The target is hydroxymethylglutaryl-CoA reductase from a Candidatus Bathyarchaeota archaeon.

Target sequence: MASYYLPYVKGSMENVDLDEDGVKETLVLKFQNRVGSGTASVDLKVFVDGVDYTEKSSIKIADGEPKPLKPNMYVTSYYGDEIAILINHGGEVKPGKHKVTLKISVNWETYETTIEDEVK

Starting binder sequence: SKMFEEVKKAFDDFTNKWVSAFLKTSSEEENQEAAKVQKEIRNDVKKLEKNPKLLKKVLKEIKKHEDNAKDILKTMKEIRKVVRKLVKQNQ

This is the structural model for those sequences.
Amino acid sequence: MASYYLPYVKGSMENVDLDEDGVKETLVLKFQNRVGSGTASVDLKVFVDGVDYTEKSSIKIADGEPKPLKPNMYVTSYYGDEIAILINHGGEVKPGKHKVTLKISVNWETYETTIEDEVK
Amino acid sequence: SKMFEEVKKAFDDFTNKWVSAFLKTSSEEENQEAAKVQKEIRNDVKKLEKNPKLLKKVLKEIKKHEDNAKDILKTMKEIRKVVRKLVKQNQ
């Protein structure tokens, strides 16, 4: 269901060093907006291998600034935007195969999707 | 149901019309409050899904505000108040 509207960009799951301290502490996943253009109220929860990382996660829309996930937030996006989920795991997520589960409430609908990819 | 779909469309049309203008001047606290109120309205309307008589009253309340929503957050809270009352009637 969610893959129809927010297709995951295969191969996009990678660790990056956002604070430039030499540790790749942030896991990035990328999606494309195929839903449409507009503003929605969103409630998003993020799990990596069953561990809840929601409070350490941010969402980045296109070239915008990352915003920490909060209950009941508004998200504005246009069709075709790249949407990135940034998970500050502090080094706990090593390179290799991982499963990321997103629990997404958008407007009237609630979805759950699990993405398995190789973290670089 | 047909009435449930009509209420969903009416509420989405209402929110889509006003929310972008609201976000241009609102604080982060106001944004979070507005999103919470919207979620509560949607959750409560879902509880009325199988009661088209009460859903018609929700539709009437939404349509009442469609042209005169001067304060979006206040208006959504008024809609929430009506929907909460109707949910109690449905119990």

All structures and binding changes described here were predicted by computer, not measured in the lab.

## Trial 1: Positions 8, 19 and 38

Upon K8Q/V19E/Q38R, the complex was predicted to form far less readily. In the starting binder, K8 on helix 1 rested against target W108. V19 on the same helix and Q38 on helix 2 both lay against target Y74, and Q38 also hydrogen-bonded to it. The variant could not be placed reliably on the target. Two new charges beside an aromatic ring may have been costly, but no swap was isolated, and the starting design was kept.

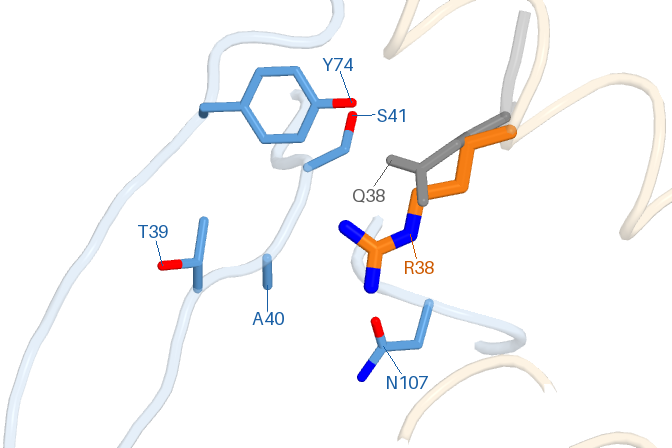
Q38R, with the old side chain in gray, the new one in orange, and target T39, A40, S41, Y74 and N107 in blue. In every panel, a dashed line is a polar contact in that particular model; the text follows the consensus of the predictions, so the two can differ.

## Trial 2: Position 15

The T15I variant had about the same predicted affinity as the start. Neither threonine nor the more hydrophobic isoleucine kept a steady contact with the target from this helix 1 position, and the swap was set aside.

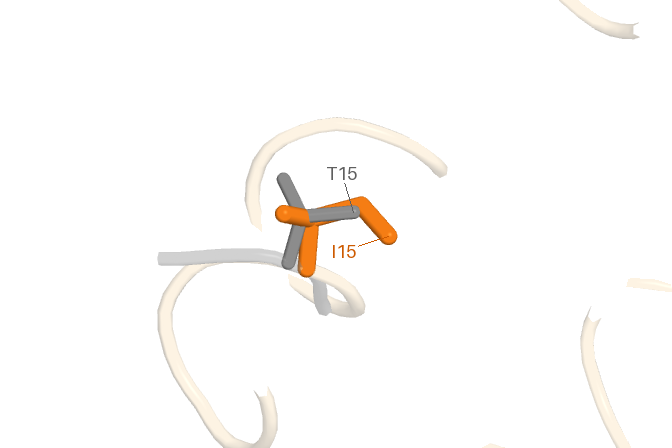
T15I, with no target residue near enough to be drawn.

## Trial 3: Positions 35, 38 and 46

Helix 2 received A35N/Q38M/K46L, and the computed outcome for binding was a steep decline. Binder A35 had fitted against target N72, M73 and Y74, while Q38 hydrogen-bonded to target Y74 and K46 to the backbone of target W108. No trustworthy bound structure emerged for the variant, which was dropped. Asparagine may have crowded the alanine's site, and neither methionine nor leucine could be expected to replace those side-chain bonds.

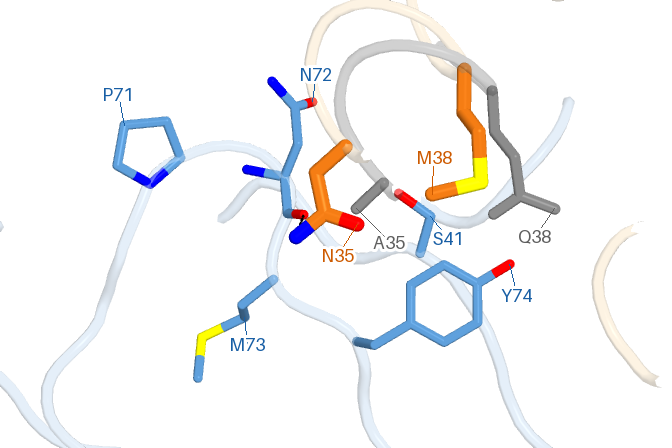
A35N and Q38M beside target S41, P71, N72, M73 and Y74.

## Trial 4: Positions 31, 34 and 35

The N31Q/A34L/A35G change seemed to help modelled binding, and it became the best design so far. On helix 2, Q31 only grazed target Y74, and L34 lay against that residue without alanine's backbone hydrogen bond. G35 kept its own backbone bond to target Y74 but gave up alanine's packing. Elsewhere, binder N16 gained a hydrogen bond to the backbone of target T39. These mixed changes did not clearly explain the gain.

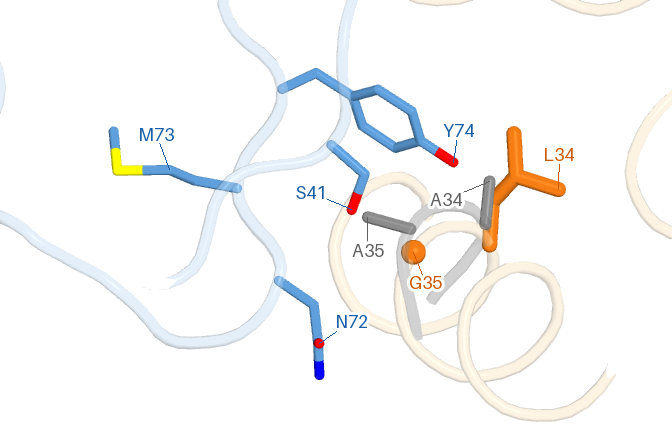
A35G and A34L with target S41, N72, M73 and Y74.

## Trial 5: Positions 23, 31 and 46

The expected effect of L23F/Q31V/K46R on affinity was detrimental. Binder F23 reached target T39 as well as Y74, and V31 settled against target Y74. R46 preserved the hydrogen bond to the backbone of target W108 but lost lysine's packing against that residue. This loss may have outweighed the added hydrophobic contact, and none of the swaps was kept.

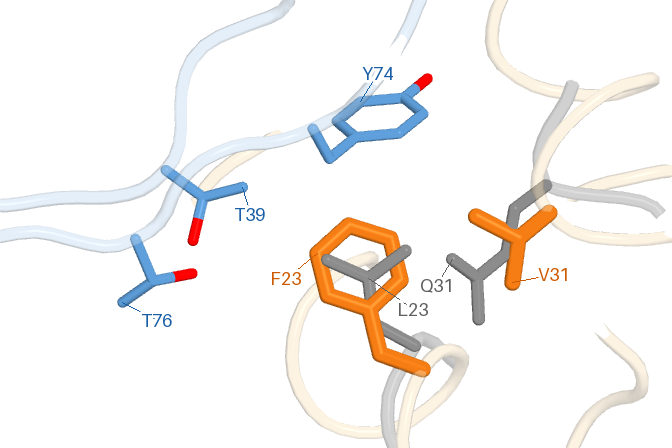
L23F and Q31V near target T39, Y74 and T76.

## Trial 6: Position 31

With Q31Y, the modelled complex formed far less readily, so glutamine stayed. Glutamine had grazed target Y74, and the much larger tyrosine did little more, brushing target N72 and Y74. Binder N16 lost its bond to target T39, while D12 regained packing against target W108. Such modest shifts did not account for so large a drop.

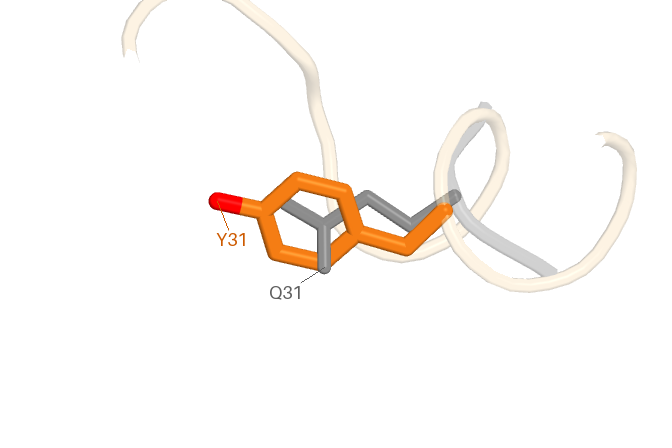
Q31Y, with no target residue close enough to appear.

## Trial 7: Position 34

L34A brought a gain in predicted affinity. Alanine still lay against target Y74, and binder V19 picked up contact with target T39, although N16 lost its hydrogen bond and Q38 its packing. The smaller side chain may have let helix 2 sit more comfortably beside the tyrosine ring. The best design so far now differed from the start by N31Q/A35G.

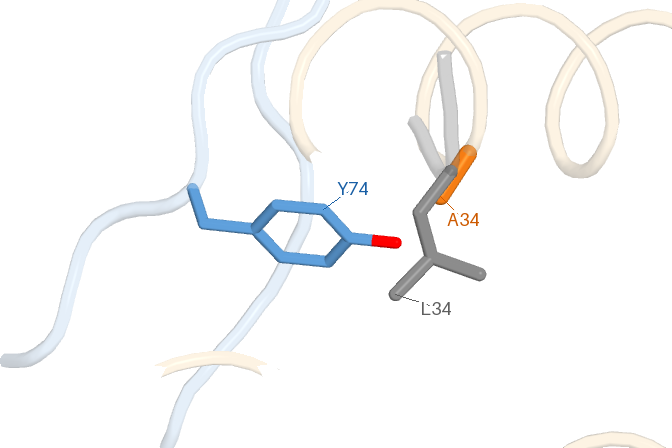
L34A next to target Y74.

## Trial 8: Positions 18, 38 and 39

The binder was given W18Y/Q38M/K39L, and computed binding declined sharply. Position 18 lost its faint contact with target Y74, and M38 merely brushed that residue where glutamine had hydrogen-bonded. L39 gave up lysine's salt bridge to target D43 and most of its contact with target N72. Removing both polar links from helix 2 was a plausible cause, and the variant was discarded.

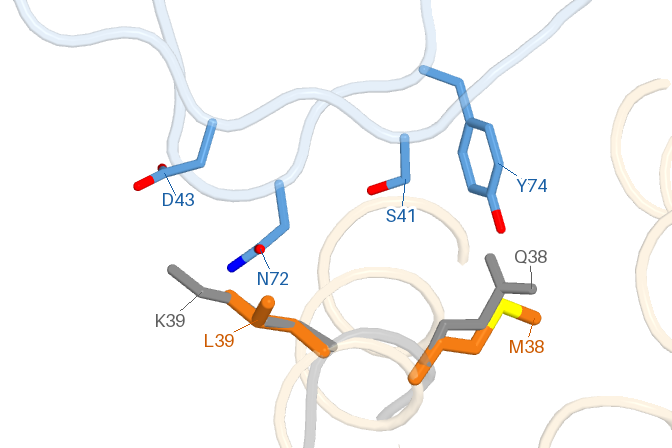
K39L and Q38M with target S41, D43, N72 and Y74.

## Trial 9: Positions 31, 32 and 34

Q31I/Q32F/A34D appeared to hurt predicted binding badly and was not carried forward. Binder I31 lay against target Y74, as Q31 now did in the best design so far, while F32 shifted its position's contact from target K70 to P71. D34 replaced alanine's packing against target Y74 with a hydrogen bond. A charge may have been unwelcome so near the ring, though the blame could not be assigned to one swap.

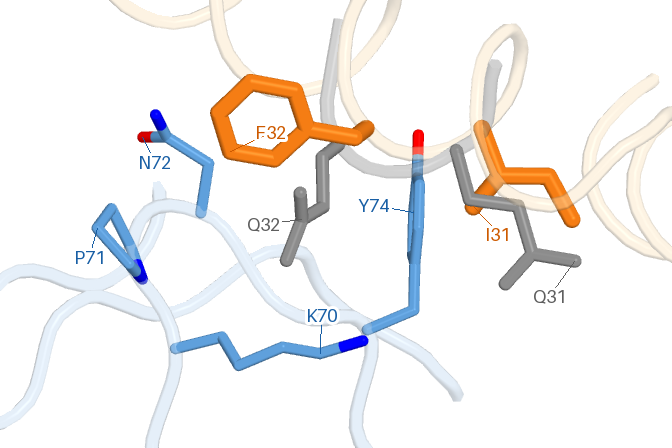
Q32F and Q31I alongside target K70, P71, N72 and Y74.

## Trial 10: Positions 20, 35 and 38

The effect of S20P/G35A/Q38D on computed affinity was beneficial, making this the best design so far. With its methyl group restored, binder A35 nestled against target N72, M73 and Y74 and made a backbone hydrogen bond to target S41. The shorter D38 kept the hydrogen bond to target Y74 and packed against both it and target S41. On helix 1, P20 only grazed target T39. A closer fit of helix 2 may have outweighed the loss of binder K39's salt bridge to target D43, but no swap could be credited alone.

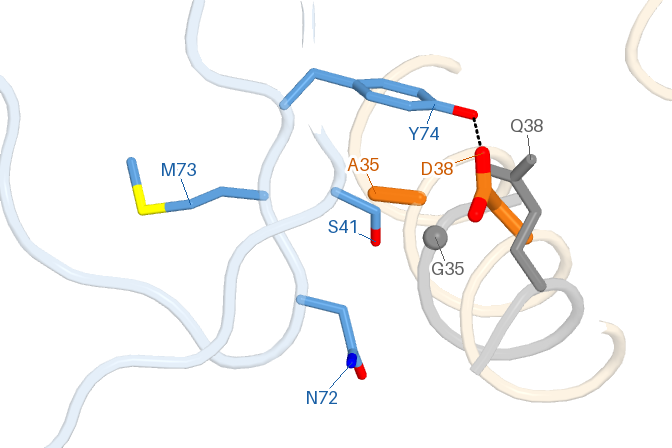
G35A and Q38D with target S41, N72, M73 and Y74.

## Trial 11: Position 15 again

Upon T15I, the complex was predicted to form more readily, and the swap joined the best design so far. Isoleucine lightly touched target T39 and Y74, where threonine had no steady contact. Binder N16 gained a hydrogen bond to the backbone of target T39, and R42 one to target N107, while D12 lost its packing against target W108. The same swap had been neutral in trial 2, so its value apparently depended on the intervening changes.

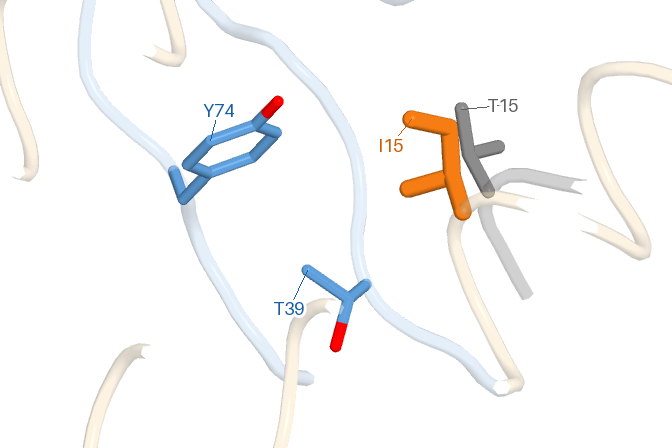
T15I near target T39 and Y74.

## Trial 12: Position 35

Variant A35K showed a large loss of predicted affinity, so alanine stayed. Lysine still contacted target N72, M73 and Y74, but the backbone bond to target S41 disappeared. Binder K36 and D38 also lost their packing against target N72 and S41, respectively, suggesting that the long side chain wedged the helix away.

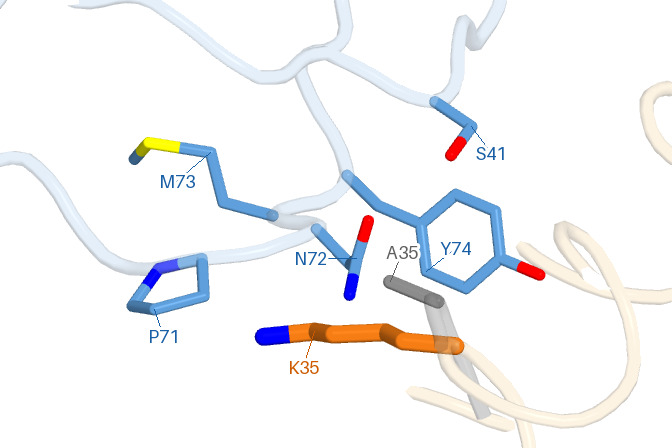
A35K among target S41, P71, N72, M73 and Y74.

## Trial 13: Positions 19, 32 and 46

V19Y/Q32E/K46F was introduced, and the modelled outcome for binding was a large decline. Binder E32 added a salt bridge to target K70, and Y19 reached target T39 as well as Y74, but L23 lost its contact with target Y74. F46 lay against target W108 without lysine's hydrogen bond to the backbone. Crowding by the tyrosine or loss of that bond may have outweighed the new contacts, and the variant was dropped.

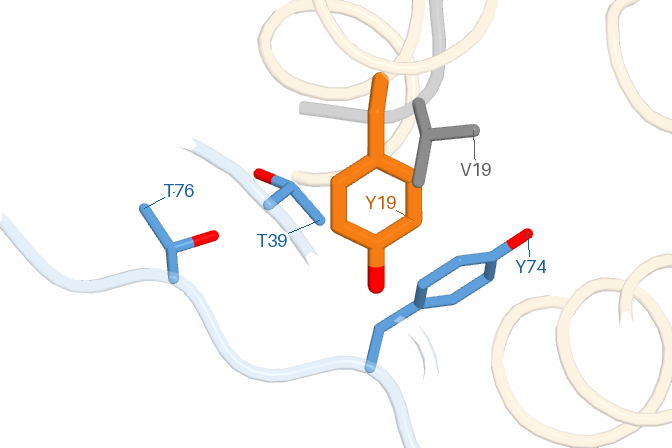
V19Y beside target T39, Y74 and T76.

## Trial 14: Position 35 again

A35W seemed to hurt computed binding severely and was also rejected. Like lysine, tryptophan kept contact with target N72, M73 and Y74 but cost the backbone bond to target S41 and the same packing by binder K36 and D38. Such similar behavior from two very different side chains pointed to size as the problem.

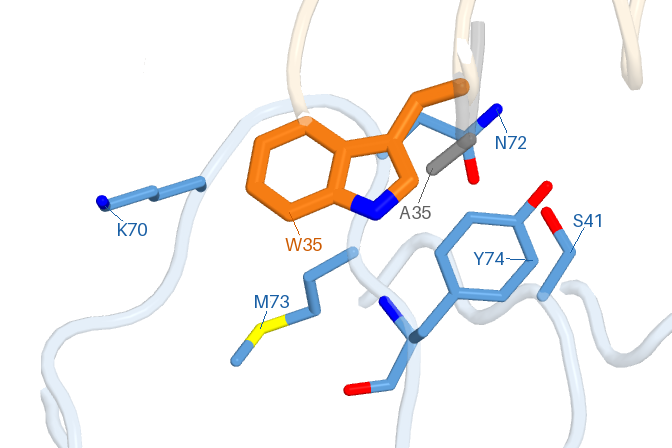
A35W with target S41, K70, N72, M73 and Y74.

## Trial 15: Position 38

The expected effect of D38F on affinity was strongly detrimental, and aspartate was retained. Phenylalanine lay against target Y74 but could not hydrogen-bond to it, and packing against target S41 was lost. Binder A35 also slipped off target M73. Together with the arginine and methionine variants, this suggested a need for a compact hydrogen-bonding side chain.

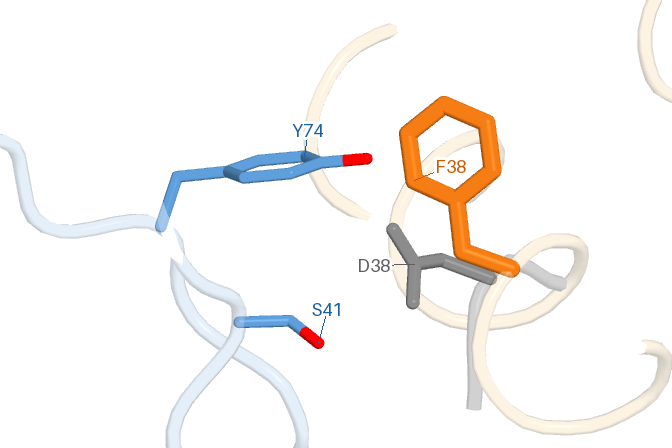
D38F next to target S41 and Y74.

## Trial 16: Positions 8, 20 and 39

After K8A/P20V/K39T, the modelled complex formed far less readily, and the swaps were not kept. Binder A8 still touched target W108, and V20 grazed target T39 as proline had. Binder K39 had hydrogen-bonded to target S105 and the backbone of N107, whereas threonine bonded to target N72 instead. Lysine's reach may have mattered more than the new bonds from binder D38 and R42 to target S41, though it was not tested alone.

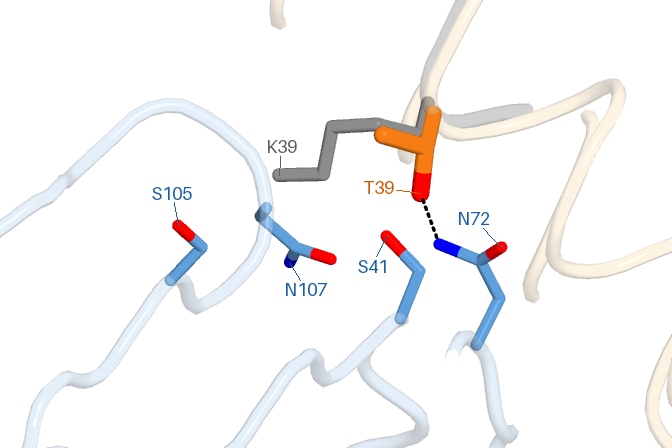
K39T with target S41, N72, S105 and N107.

## The design and the target's preferences

The overall best design came from trial 11 and carried T15I/S20P/N31Q/Q38D. It was predicted to bind far better than the start, with a confidently modelled interface.

Final binder sequence: SKMFEEVKKAFDDFINKWVPAFLKTSSEEEQQEAAKVDKEIRNDVKKLEKNPKLLKKVLKEIKKHEDNAKDILKTMKEIRKVVRKLVKQNQ

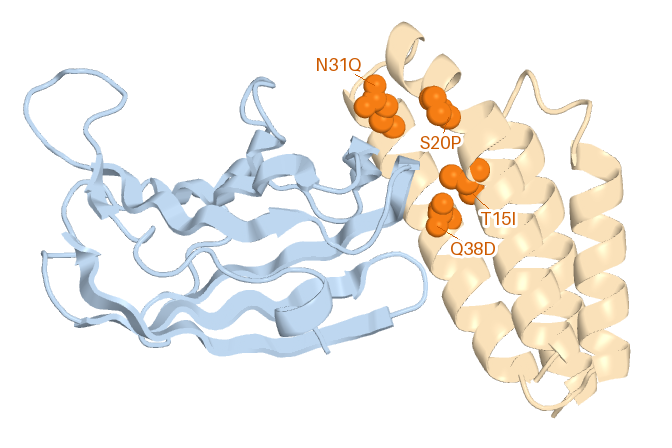
The whole final complex, with the target in pale blue, the binder in pale orange and the side chains that differ from the start as orange spheres.

The predictions favored a binder that enclosed two aromatic residues of the target. Binder K8, F11, R42, V45 and K46 supplied hydrocarbon surface around target W108, with hydrogen bonds from D12 and K46. Target Y74 was met by the binder's aliphatic V19 and L23, small A34 and A35, and short, polar D38, with I15 helping at the edge in the later background. Lysine seemed preferred at binder positions 39 and 46, where it could reach polar partners, although it was only ever replaced alongside other swaps.

The predictions most clearly disfavored bulk at binder position 35, phenylalanine at 38, tyrosine at 31 and, less strongly, leucine at 34. Every variant that traded the polar side chain at 38, 39 or 46 for a hydrophobic one fared far worse, even when it gained contacts elsewhere.